A binder at this site must cover exposed leucine, valine and aromatic side chains while also satisfying the glutamates, glutamines and backbone groups that lie among them. The surface spans helix, strand and loop in a DUF6129 domain-containing protein from Gammaproteobacteria.

The target sequence, which may be one domain of the protein, is: MLTVDIAEQIALQVELQGLDEATITTLRQSYPHLHFTYCMDDDINTPKPVLERQGFNVYLIDGREHCLKLTSHFETATGLVLAEVVADDK

The starting binder is a nanobody (VHH): EVQLQASGGGLVQAGGSLRLSCAASRSVVSIYVMGWYRQAPGKQRELVASINSDDYTYYPDSVKGRFAISRDNAENTVYLQMNSLKPEDTAVYYCNTRESFRRQFWGQGTQVTVSS

Computed backbone of the complex, before any changes:
């Protein structure tokens, strides 16, 4: 079950270890029932992220149907998107 | 831009201790993720400790319990206390600060050599 506390723990792990393939592999081992996807944040228009952090945002995935879609509801979420924020402004 | 100055490396016997220091040229230690990495010859650089602005820390299993990261915000300095050193800890150690995953700053390395 994905809760806000679990999402915050995952975000902390990404912050401390980095947003890279090794970290995502570790997350999949720690949370084998959650789906993890990486993308650039500028590919996401809606909904708003459930967590905003320095350098990345976290979104929820509902993967119960045949395709993955973003959701704002923890109750139906089956995974997370970890979306890298590119610092292109001052 | 952030300049980082790492120091404190040297030669030590197995079981010994060293403390590395990393001074930042700007007041970033209180707000950015600070980290220590190491690279042994023929190996990839690996993270050995990190600390965020709320003092949460991370250590891989290979050093957990032996290494401790800390910071002094007033001195803009981060430290790595290395205890119970083993020959496999021999590497060049680098400090790092991260504004974002694409905007990182690295210090020059300091050599740590652990003799058996």
């Amino acid at each position: 079950m994905l809760t806000v506390d679990i999402a915050e723990q995952i975000a902390l792990q990404v912050e401390l270890q980095g947003l890279d393939e090794a970290t995502i592999t570790t997350l999949r081992q720690s949370y084998p029932h959650l789906h993890f996807t990486y993308c650039m944040d500028d590919d996401i228009n809606t909904p708003k992220p459930v967590l905003e952090r320095q350098g990345f945002n976290v979104y929820l995935i509902d993967g119960r149907e045949h395709c993955l879609k973003l959701t704002s509801h923890f109750e139906t979420a089956t995974g997370l998107v970890l979306a890298e924020v590119v610092a292109d402004d001052k | 831009e952030v300049q980082l100055q790492a120091s404190g490396g040297g030669l030590v016997q197995a079981g010994g201790s060293l403390r590395l220091s990393c001074a930042a040229s700007r007041s970033v230690v209180s707000i950015y993720v600070m980290g220590w990495y190491r690279q042994a010859p023929g190996k990839q650089r690996e993270l050995v400790a990190s600390i965020n602005s709320d003092d949460y820390t991370y250590y891989p299993d290979s050093v957990k319990g032996r290494f401790a990261i800390s910071r002094d915000n007033a001195e803009n300095t981060v430290y790595l206390q290395m205890n119970s050193l083993k020959p496999e800890d021999t590497a060049v150690y680098y400090c790092n600060t991260r504004e974002s995953f694409r905007r990182q700053f690295w210090g020059q390395g300091t050599q740590v050599t652990v003799s058996s």

All structures and outcomes are computed rather than measured, with changes in binding read from how a structure prediction model rates each variant's interface. Residues are numbered sequentially along each chain, not by an antibody scheme. Each trial mutates the best binder so far, called the parent.

Trial 1 changes binder Asn52 to Thr, Tyr56 to Phe and Tyr58 to Met in CDR2, and Arg98 to Trp in CDR3. Asn52 hydrogen-bonds to target Glu15 and Arg98 to its backbone, while the tyrosines cover target Leu12, Leu16 and Gln17. The result is a large predicted loss. The model cannot place the variant reliably; removing both bonding side chains may contribute, but no mutation is isolated.

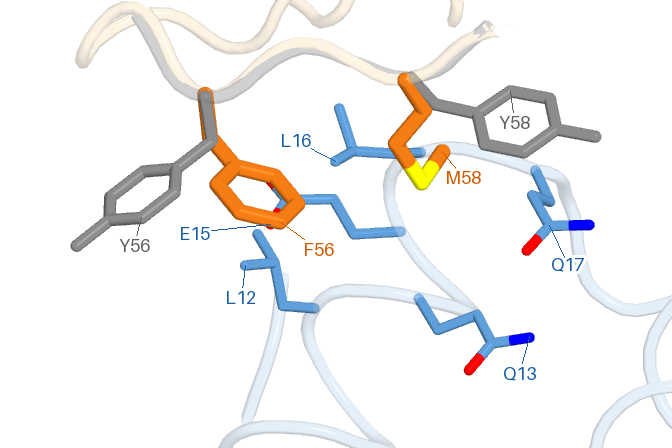
Tyr56 to Phe and Tyr58 to Met, overlaid on the parent's pose near target Leu12, Leu16 and Gln17, with old side chains gray, new ones orange and target residues blue. Only one of the repeated predictions is pictured each time, with dashes for its possible hydrogen bonds; some don't hold up in repeat predictions, and the text doesn't count them.

Trial 2 combines Ile51 to Trp, Tyr56 to Asp, Tyr58 to Trp and Glu99 to Thr. The tyrosines lie along the target helix, whereas Ile51 and Glu99 only graze target Leu16 and Gln54, respectively. By the model, this variant is much less likely to bind. No dependable pose emerges, so disrupted packing against the helix is only a possible cause.

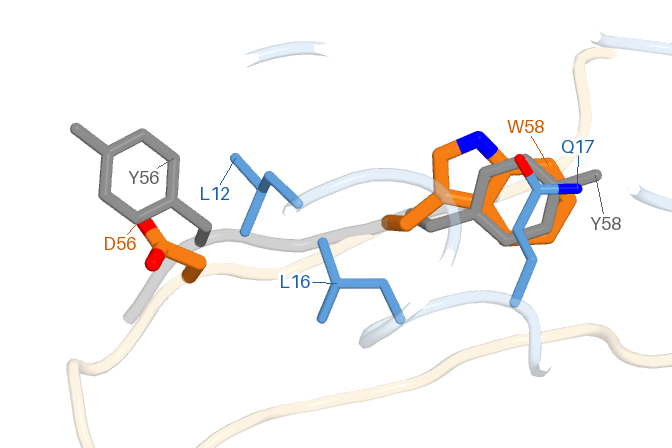
Tyr58 to Trp and Tyr56 to Asp, with target Leu12, Leu16 and Gln17.

Trial 3 changes Val33 to Trp in CDR1 and Tyr58 to Phe. Val33 rests against target Glu15, and Tyr58 against target Leu16 and Gln17. The pair is expected to hurt. Phe58 keeps the same contacts, and Trp33 hydrogen-bonds to the target backbone at Glu15 and Leu16, but packing is lost between binder Ser50 and target Leu16 and between binder Phe101 and target Val14. The bulky indole may make its bonds at the expense of the surrounding fit.

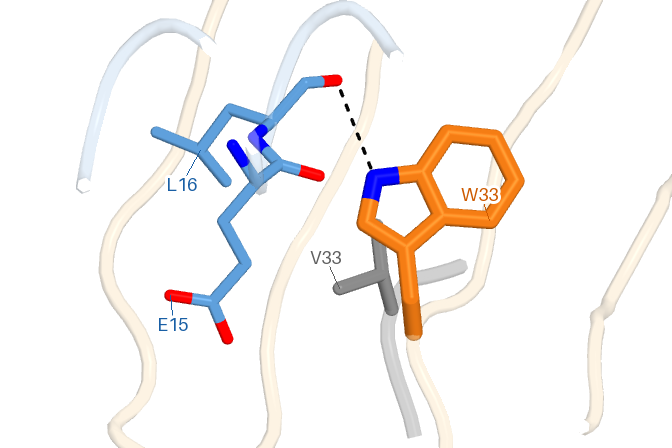
Val33 to Trp, with target Glu15 and Leu16.

Trial 4 introduces Ser50 to Phe and Asn52 to Trp. Both original residues touch target Leu16, with Ser50 bonding to its backbone and Asn52 to neighbouring Glu15. A large loss is predicted, and the complex has no reliable arrangement. Two large rings probably fit poorly where short polar groups approach the helix.

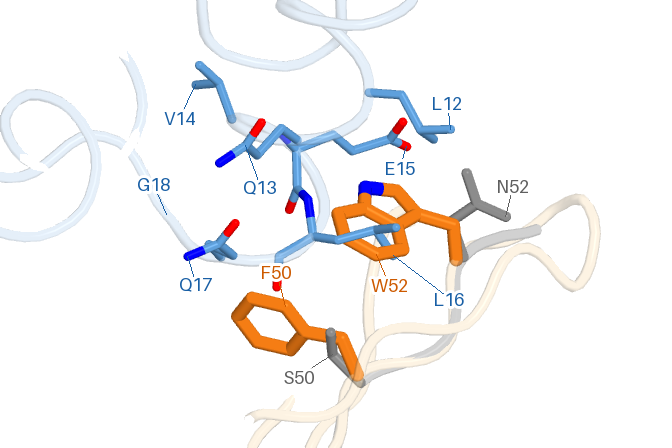
Asn52 to Trp and Ser50 to Phe, overlaid on the parent's pose near target Glu15, Leu16 and Gln17.

Trial 5 pairs Ser50 to Ile with Tyr58 to Gln, replacing the hydroxyl bonded to the backbone of target Leu16 and the ring lying over Leu16 and Gln17. These mutations are expected to hurt badly. The pose becomes uncertain, perhaps because isoleucine's side chain cannot make that bond and glutamine offers less nonpolar surface.

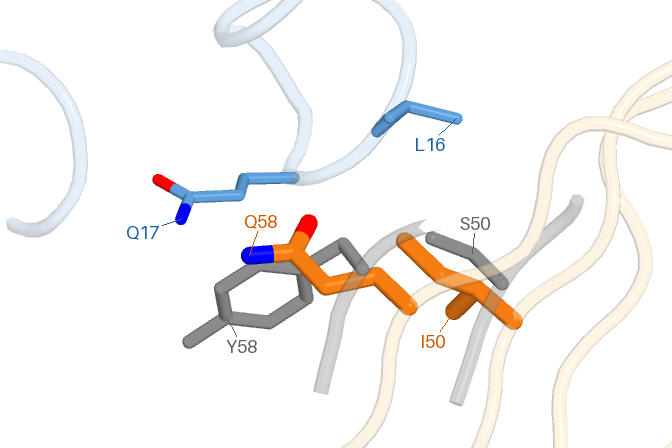
Tyr58 to Gln and Ser50 to Ile, with target Leu16 and Gln17.

Trial 6 changes only Asn52 to Gln. The asparagine sits against target Glu15 and Leu16 and hydrogen-bonds to the glutamate. The model finds binding much less likely and settles on no convincing pose. Glutamine keeps the amide and adds just one methylene, which suggests that this position depends on exact reach as well as chemistry.

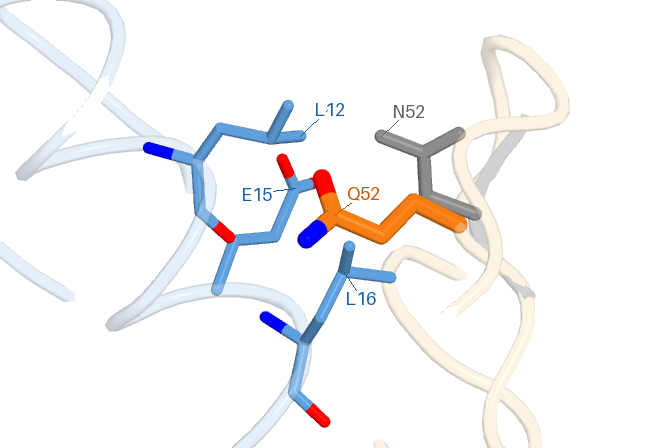
Asn52 to Gln, overlaid on the parent's pose near target Leu12, Glu15 and Leu16.

Trial 7 reverses two binder charges, Asp54 to Arg and Glu99 to Lys. Asp54 has no persistent target contact, and Glu99 only brushes target Gln54. The outcome is a predicted gain, and both mutations enter the parent. Arg54 forms a salt bridge with target Glu15, despite lying near the like charge of target Arg53. Lys99 bonds through its backbone to target Gln54 and also bonds to the backbone of target Lys90. Replacing acids with bases plausibly suits this carboxylate-rich surface, although the two contributions cannot be separated here.

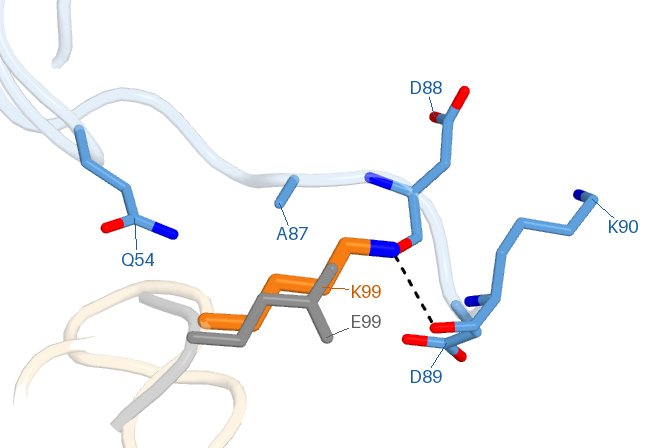
Glu99 to Lys, with target Gln54, Asp89 and Lys90.

Trial 8 changes Val33 to Ile, Ser50 to Tyr, Asn52 to Leu and Arg103 to Gln. The first three positions meet target Glu15 or Leu16, and in this parent Arg103 forms a salt bridge with target Asp89. The predicted loss is large. There is no trustworthy pose to inspect, but replacing Ser50 and Asn52 with larger residues recalls trial 4.

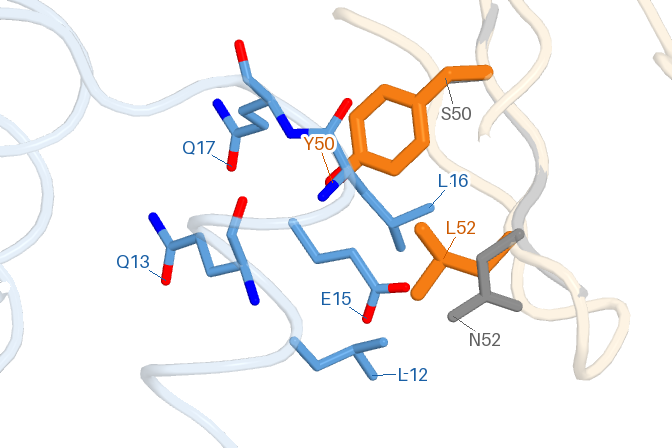
Asn52 to Leu and Ser50 to Tyr, overlaid on the parent's pose near target Glu15, Leu16 and Gln17.

Trial 9 makes the single mutation Lys99 to Met, at the residue bonded to target Gln54 and Lys90. Predicted binding is essentially unchanged, and the parent keeps lysine. Met99 only skims target Gln54, Ala87 and Asp89. The lysine's charge and bonds therefore seem dispensable, so the gain in trial 7 may owe more to Arg54 or to removal of the acids.

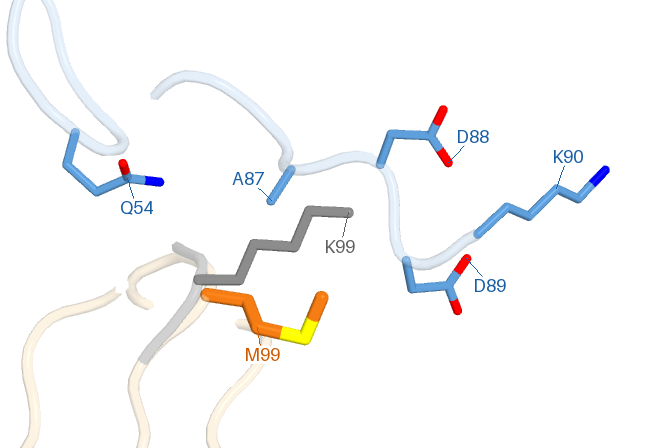
Lys99 to Met, with target Gln54, Ala87, Asp89 and Lys90.

Trial 10 changes Asn52 to Asp, replacing the amide that bonds to target Glu15. This is expected to hurt greatly. Asp52 still touches target Leu16 but puts a negative charge beside Glu15, and binder Val33 loses its contact with that glutamate. Since side-chain size hardly changes, the likely cause is the exchange of a hydrogen-bond donor for a repelling carboxylate.

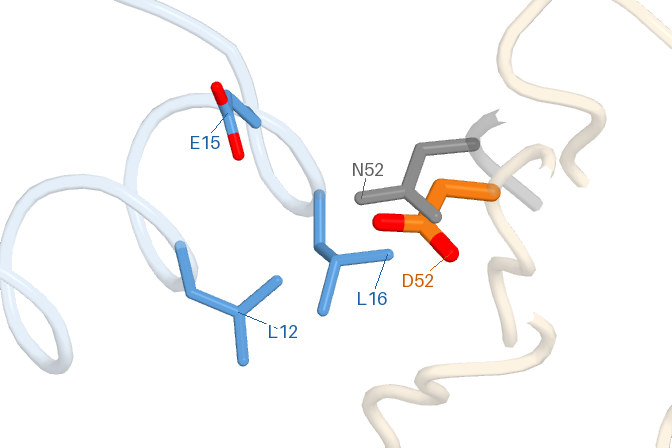
Asn52 to Asp, with target Leu12, Glu15 and Leu16.

Trial 11 combines Ile51 to Val, Arg54 to Gly, Tyr56 to Leu and Phe101 to Met. Ile51 grazes target Leu16, Arg54 pairs with target Glu15, Tyr56 covers target Leu12, and Phe101 occupies a target patch that includes Val14, Leu19 and Phe56. The variant is far less likely to bind, by the model, and its placement is unresolved. Giving up a salt bridge and two aromatic rings offers several possible explanations.

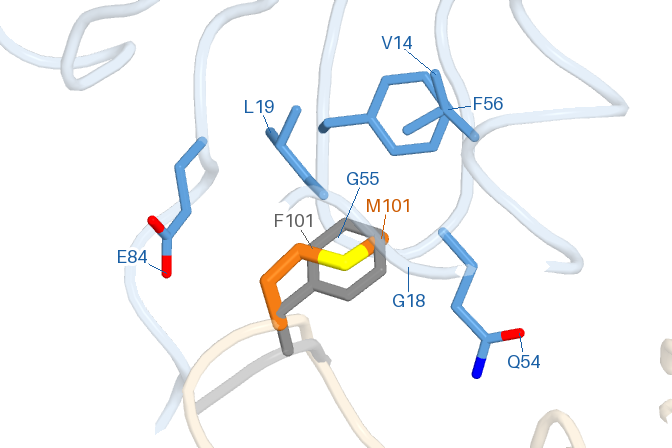
Phe101 to Met, with target Val14, Leu19, Phe56 and Glu84.

Trial 12 pairs Asn52 to His with Arg102 to Lys. Asn52 bonds to target Glu15, and Arg102 forms a salt bridge with target Glu84. A large predicted loss follows. His52 retains a bond to Glu15 and reaches target Leu12, but binder Val33 no longer rests on Glu15, and Lys102 leaves Glu84 for a faint contact with target Ala87. Either the larger ring or the lost bridge could be responsible.

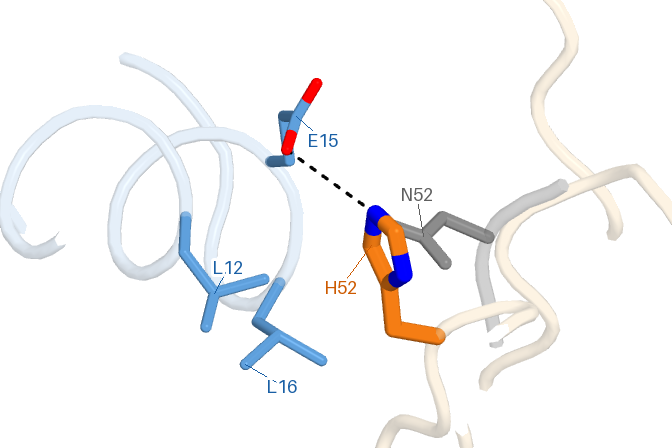
Asn52 to His, with target Leu12, Glu15 and Leu16.

Trial 13 changes Ser100 to His in CDR3, where serine lightly touches target Gly55 and Val85. The mutation is expected to help and is carried forward. His100 lies against target Val86, and binder Arg98 gains a backbone hydrogen bond to target Gln54. The ring may fill unused space and adjust how the loop sits.

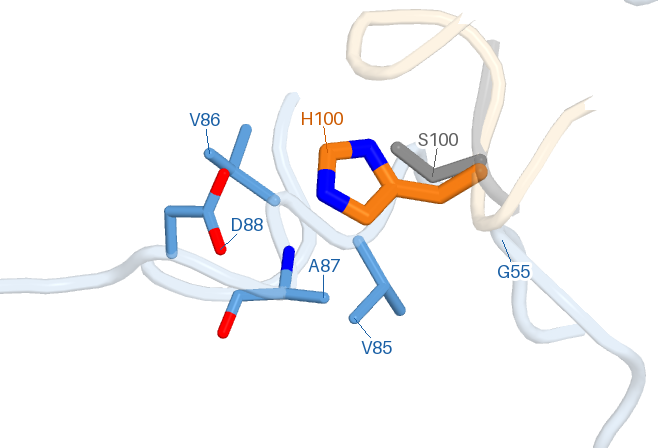
Ser100 to His, with target Gly55, Val85 and Val86.

Trial 14 introduces Tyr56 to Asp and Lys99 to Met. Tyr56 covers target Leu12, and the backbone of Lys99 bonds to target Gln54. The model predicts a large loss. Asp56 still meets Leu12, but the bonds from binder positions 98 and 99 to Gln54 disappear, as does packing of Ser50 on target Leu16 and Phe101 on target Gly55. Because Met99 is neutral in trial 9, albeit in another parent, a carboxylate against leucine is the likelier cause.

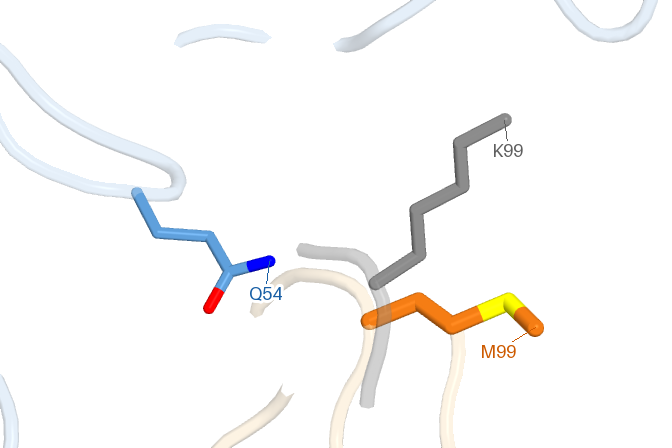
Lys99 to Met, with target Gln54.

Trial 15 changes Ser50 to Lys, Arg98 to Leu, Phe101 to Leu and Arg103 to Val. Ser50 bonds to target Leu16, and Arg98 to target Glu15 and Gln54. Phe101 contacts the patch around target Leu19 and Phe56, while Arg103 scarcely reaches target Asp88. Together the mutations are expected to hurt severely. With both CDR2 and CDR3 altered and no credible pose, the cause cannot be localized.

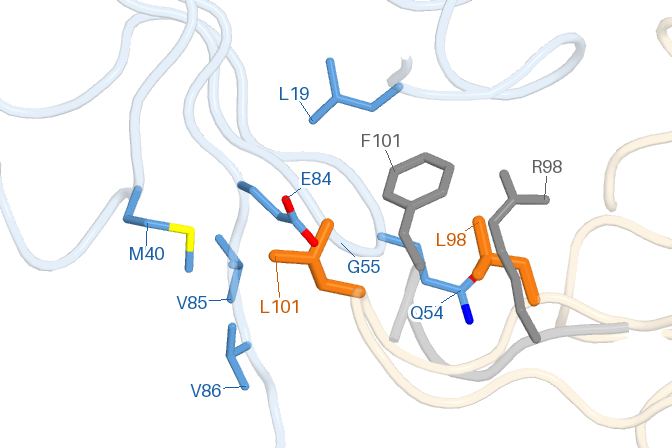
Phe101 to Leu and Arg98 to Leu, overlaid on the parent's pose near target Leu19, Gln54 and Glu84.

Trial 16 combines Ile31 to Lys, Lys99 to Met, His100 to Ser and Arg102 to Ser. Ile31 grazes target Gln54, Lys99 bonds to it, and His100 rests on target Val86. Arg102 touches target Met40 and Val86 and forms a salt bridge with Glu84. By the model, this variant is more likely to bind, and it becomes the parent.

Ser100 and Ser102 both hydrogen-bond to target Glu84, with Ser102 also using its backbone. Binder Phe101 gains target Val14 and Tyr38 while leaving Gly18, which binder Arg98 now touches in place of its former hydrogen bonds. Lys31 and Met99 make only marginal contacts. The small serines may let the loop close around Glu84 and seat the phenyl ring better, though no single mutation can be credited.

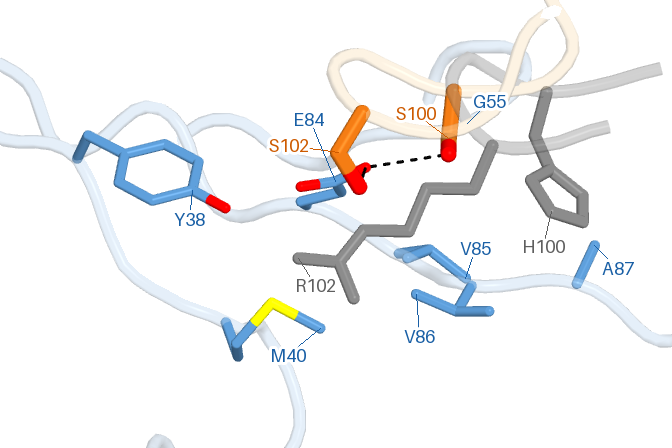
His100 to Ser and Arg102 to Ser, with target Tyr38, Gly55, Glu84 and Val86.

Trial 17 changes Asn52 to Met and Arg103 to His. Asn52 still bonds to target Glu15, whereas Arg103 only brushes target Glu84 and Asp89. The result is a large predicted loss, with no well-defined pose. Methionine cannot donate the amide's hydrogen bond, making position 52 the more plausible source.

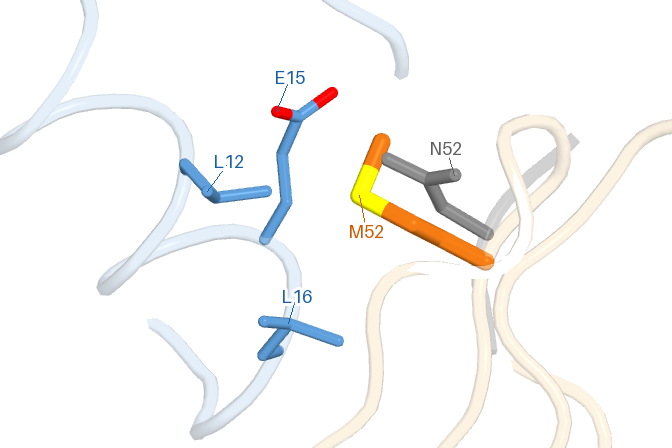
Asn52 to Met, with target Leu12, Glu15 and Leu16.

Trial 18 pairs Asn52 to Asp with Ser102 to Lys, replacing hydrogen-bond partners of target Glu15 and Glu84, respectively. Binding becomes much less likely in the model, which cannot position the nanobody with confidence. Asp52 alone suffices for a large predicted loss in trial 10, so little can be inferred about Lys102.

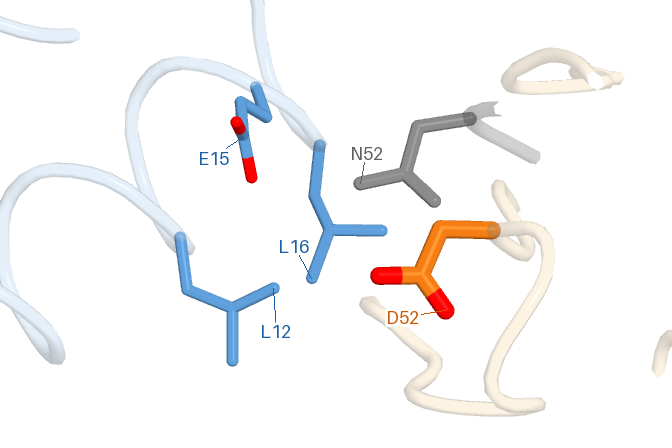
Asn52 to Asp, with target Leu12, Glu15 and Leu16.

Trial 19 changes only Phe101 to Leu. The ring lies among target Val14, Leu19, Tyr38, Phe56, Leu82 and Glu84, and the residue's backbone bonds to Glu84. The mutation is expected to hurt, and the parent stands. Leu101 preserves most of the packing but loses Val14 and the backbone bond. Leucine supplies nonpolar surface, yet probably fills this pocket less completely than the larger, flat ring.

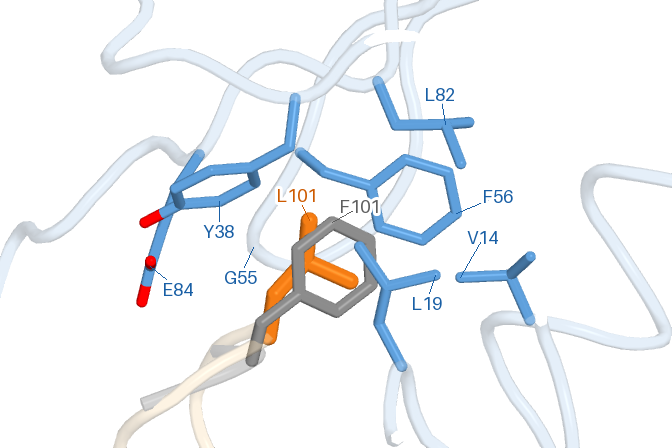
Phe101 to Leu, with target Val14, Leu19, Tyr38, Phe56, Leu82 and Glu84.

The best design overall comes from trial 16: EVQLQASGGGLVQAGGSLRLSCAASRSVVSKYVMGWYRQAPGKQRELVASINSRDYTYYPDSVKGRFAISRDNAENTVYLQMNSLKPEDTAVYYCNTRMSFSRQFWGQGTQVTVSS

It differs from the start by Ile31 to Lys, Asp54 to Arg, Glu99 to Met and Arg102 to Ser, position 100 having returned to serine. The model is confident of its interface and rates it far more likely to bind than the starting nanobody.

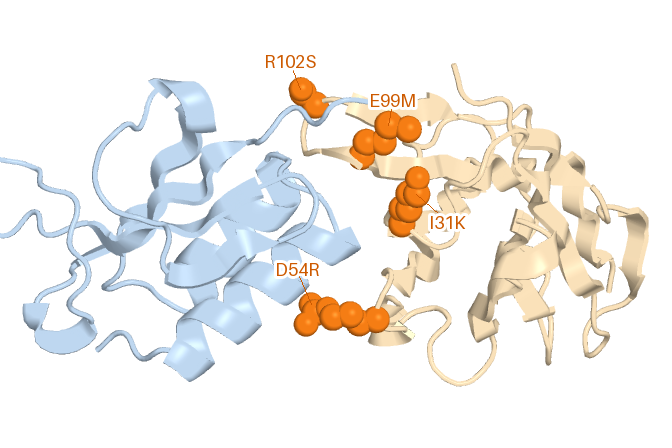
The final complex, with the target pale blue, the binder pale orange and side chains that differ from the start shown as orange spheres.

The predictions favor a binder that gives target Glu15 and Glu84 well-placed hydrogen-bond donors and covers the nonpolar surface beside each. At the target helix, the clearest preference is for asparagine at binder position 52, where even glutamine or aspartate alone brings a large predicted loss. Around it, the favored arrangement has a compact Val33, a small Ser50 bonded to the backbone of target Leu16, a positive Arg54 paired with Glu15, and aromatic residues at 56 and 58 over target Leu12, Leu16 and Gln17. The evidence for these supporting positions comes from combined mutations and is less certain.

In CDR3, the predictions favor phenylalanine at 101 in the target's hydrophobic pocket, flanked in the best design by serines at 100 and 102 that bond to Glu84. Position 99 accepts either lysine or methionine. The changes to avoid are a longer or acidic side chain at 52, a smaller one at 101 and, more tentatively, added bulk at 33 or 50 and an acid at 56.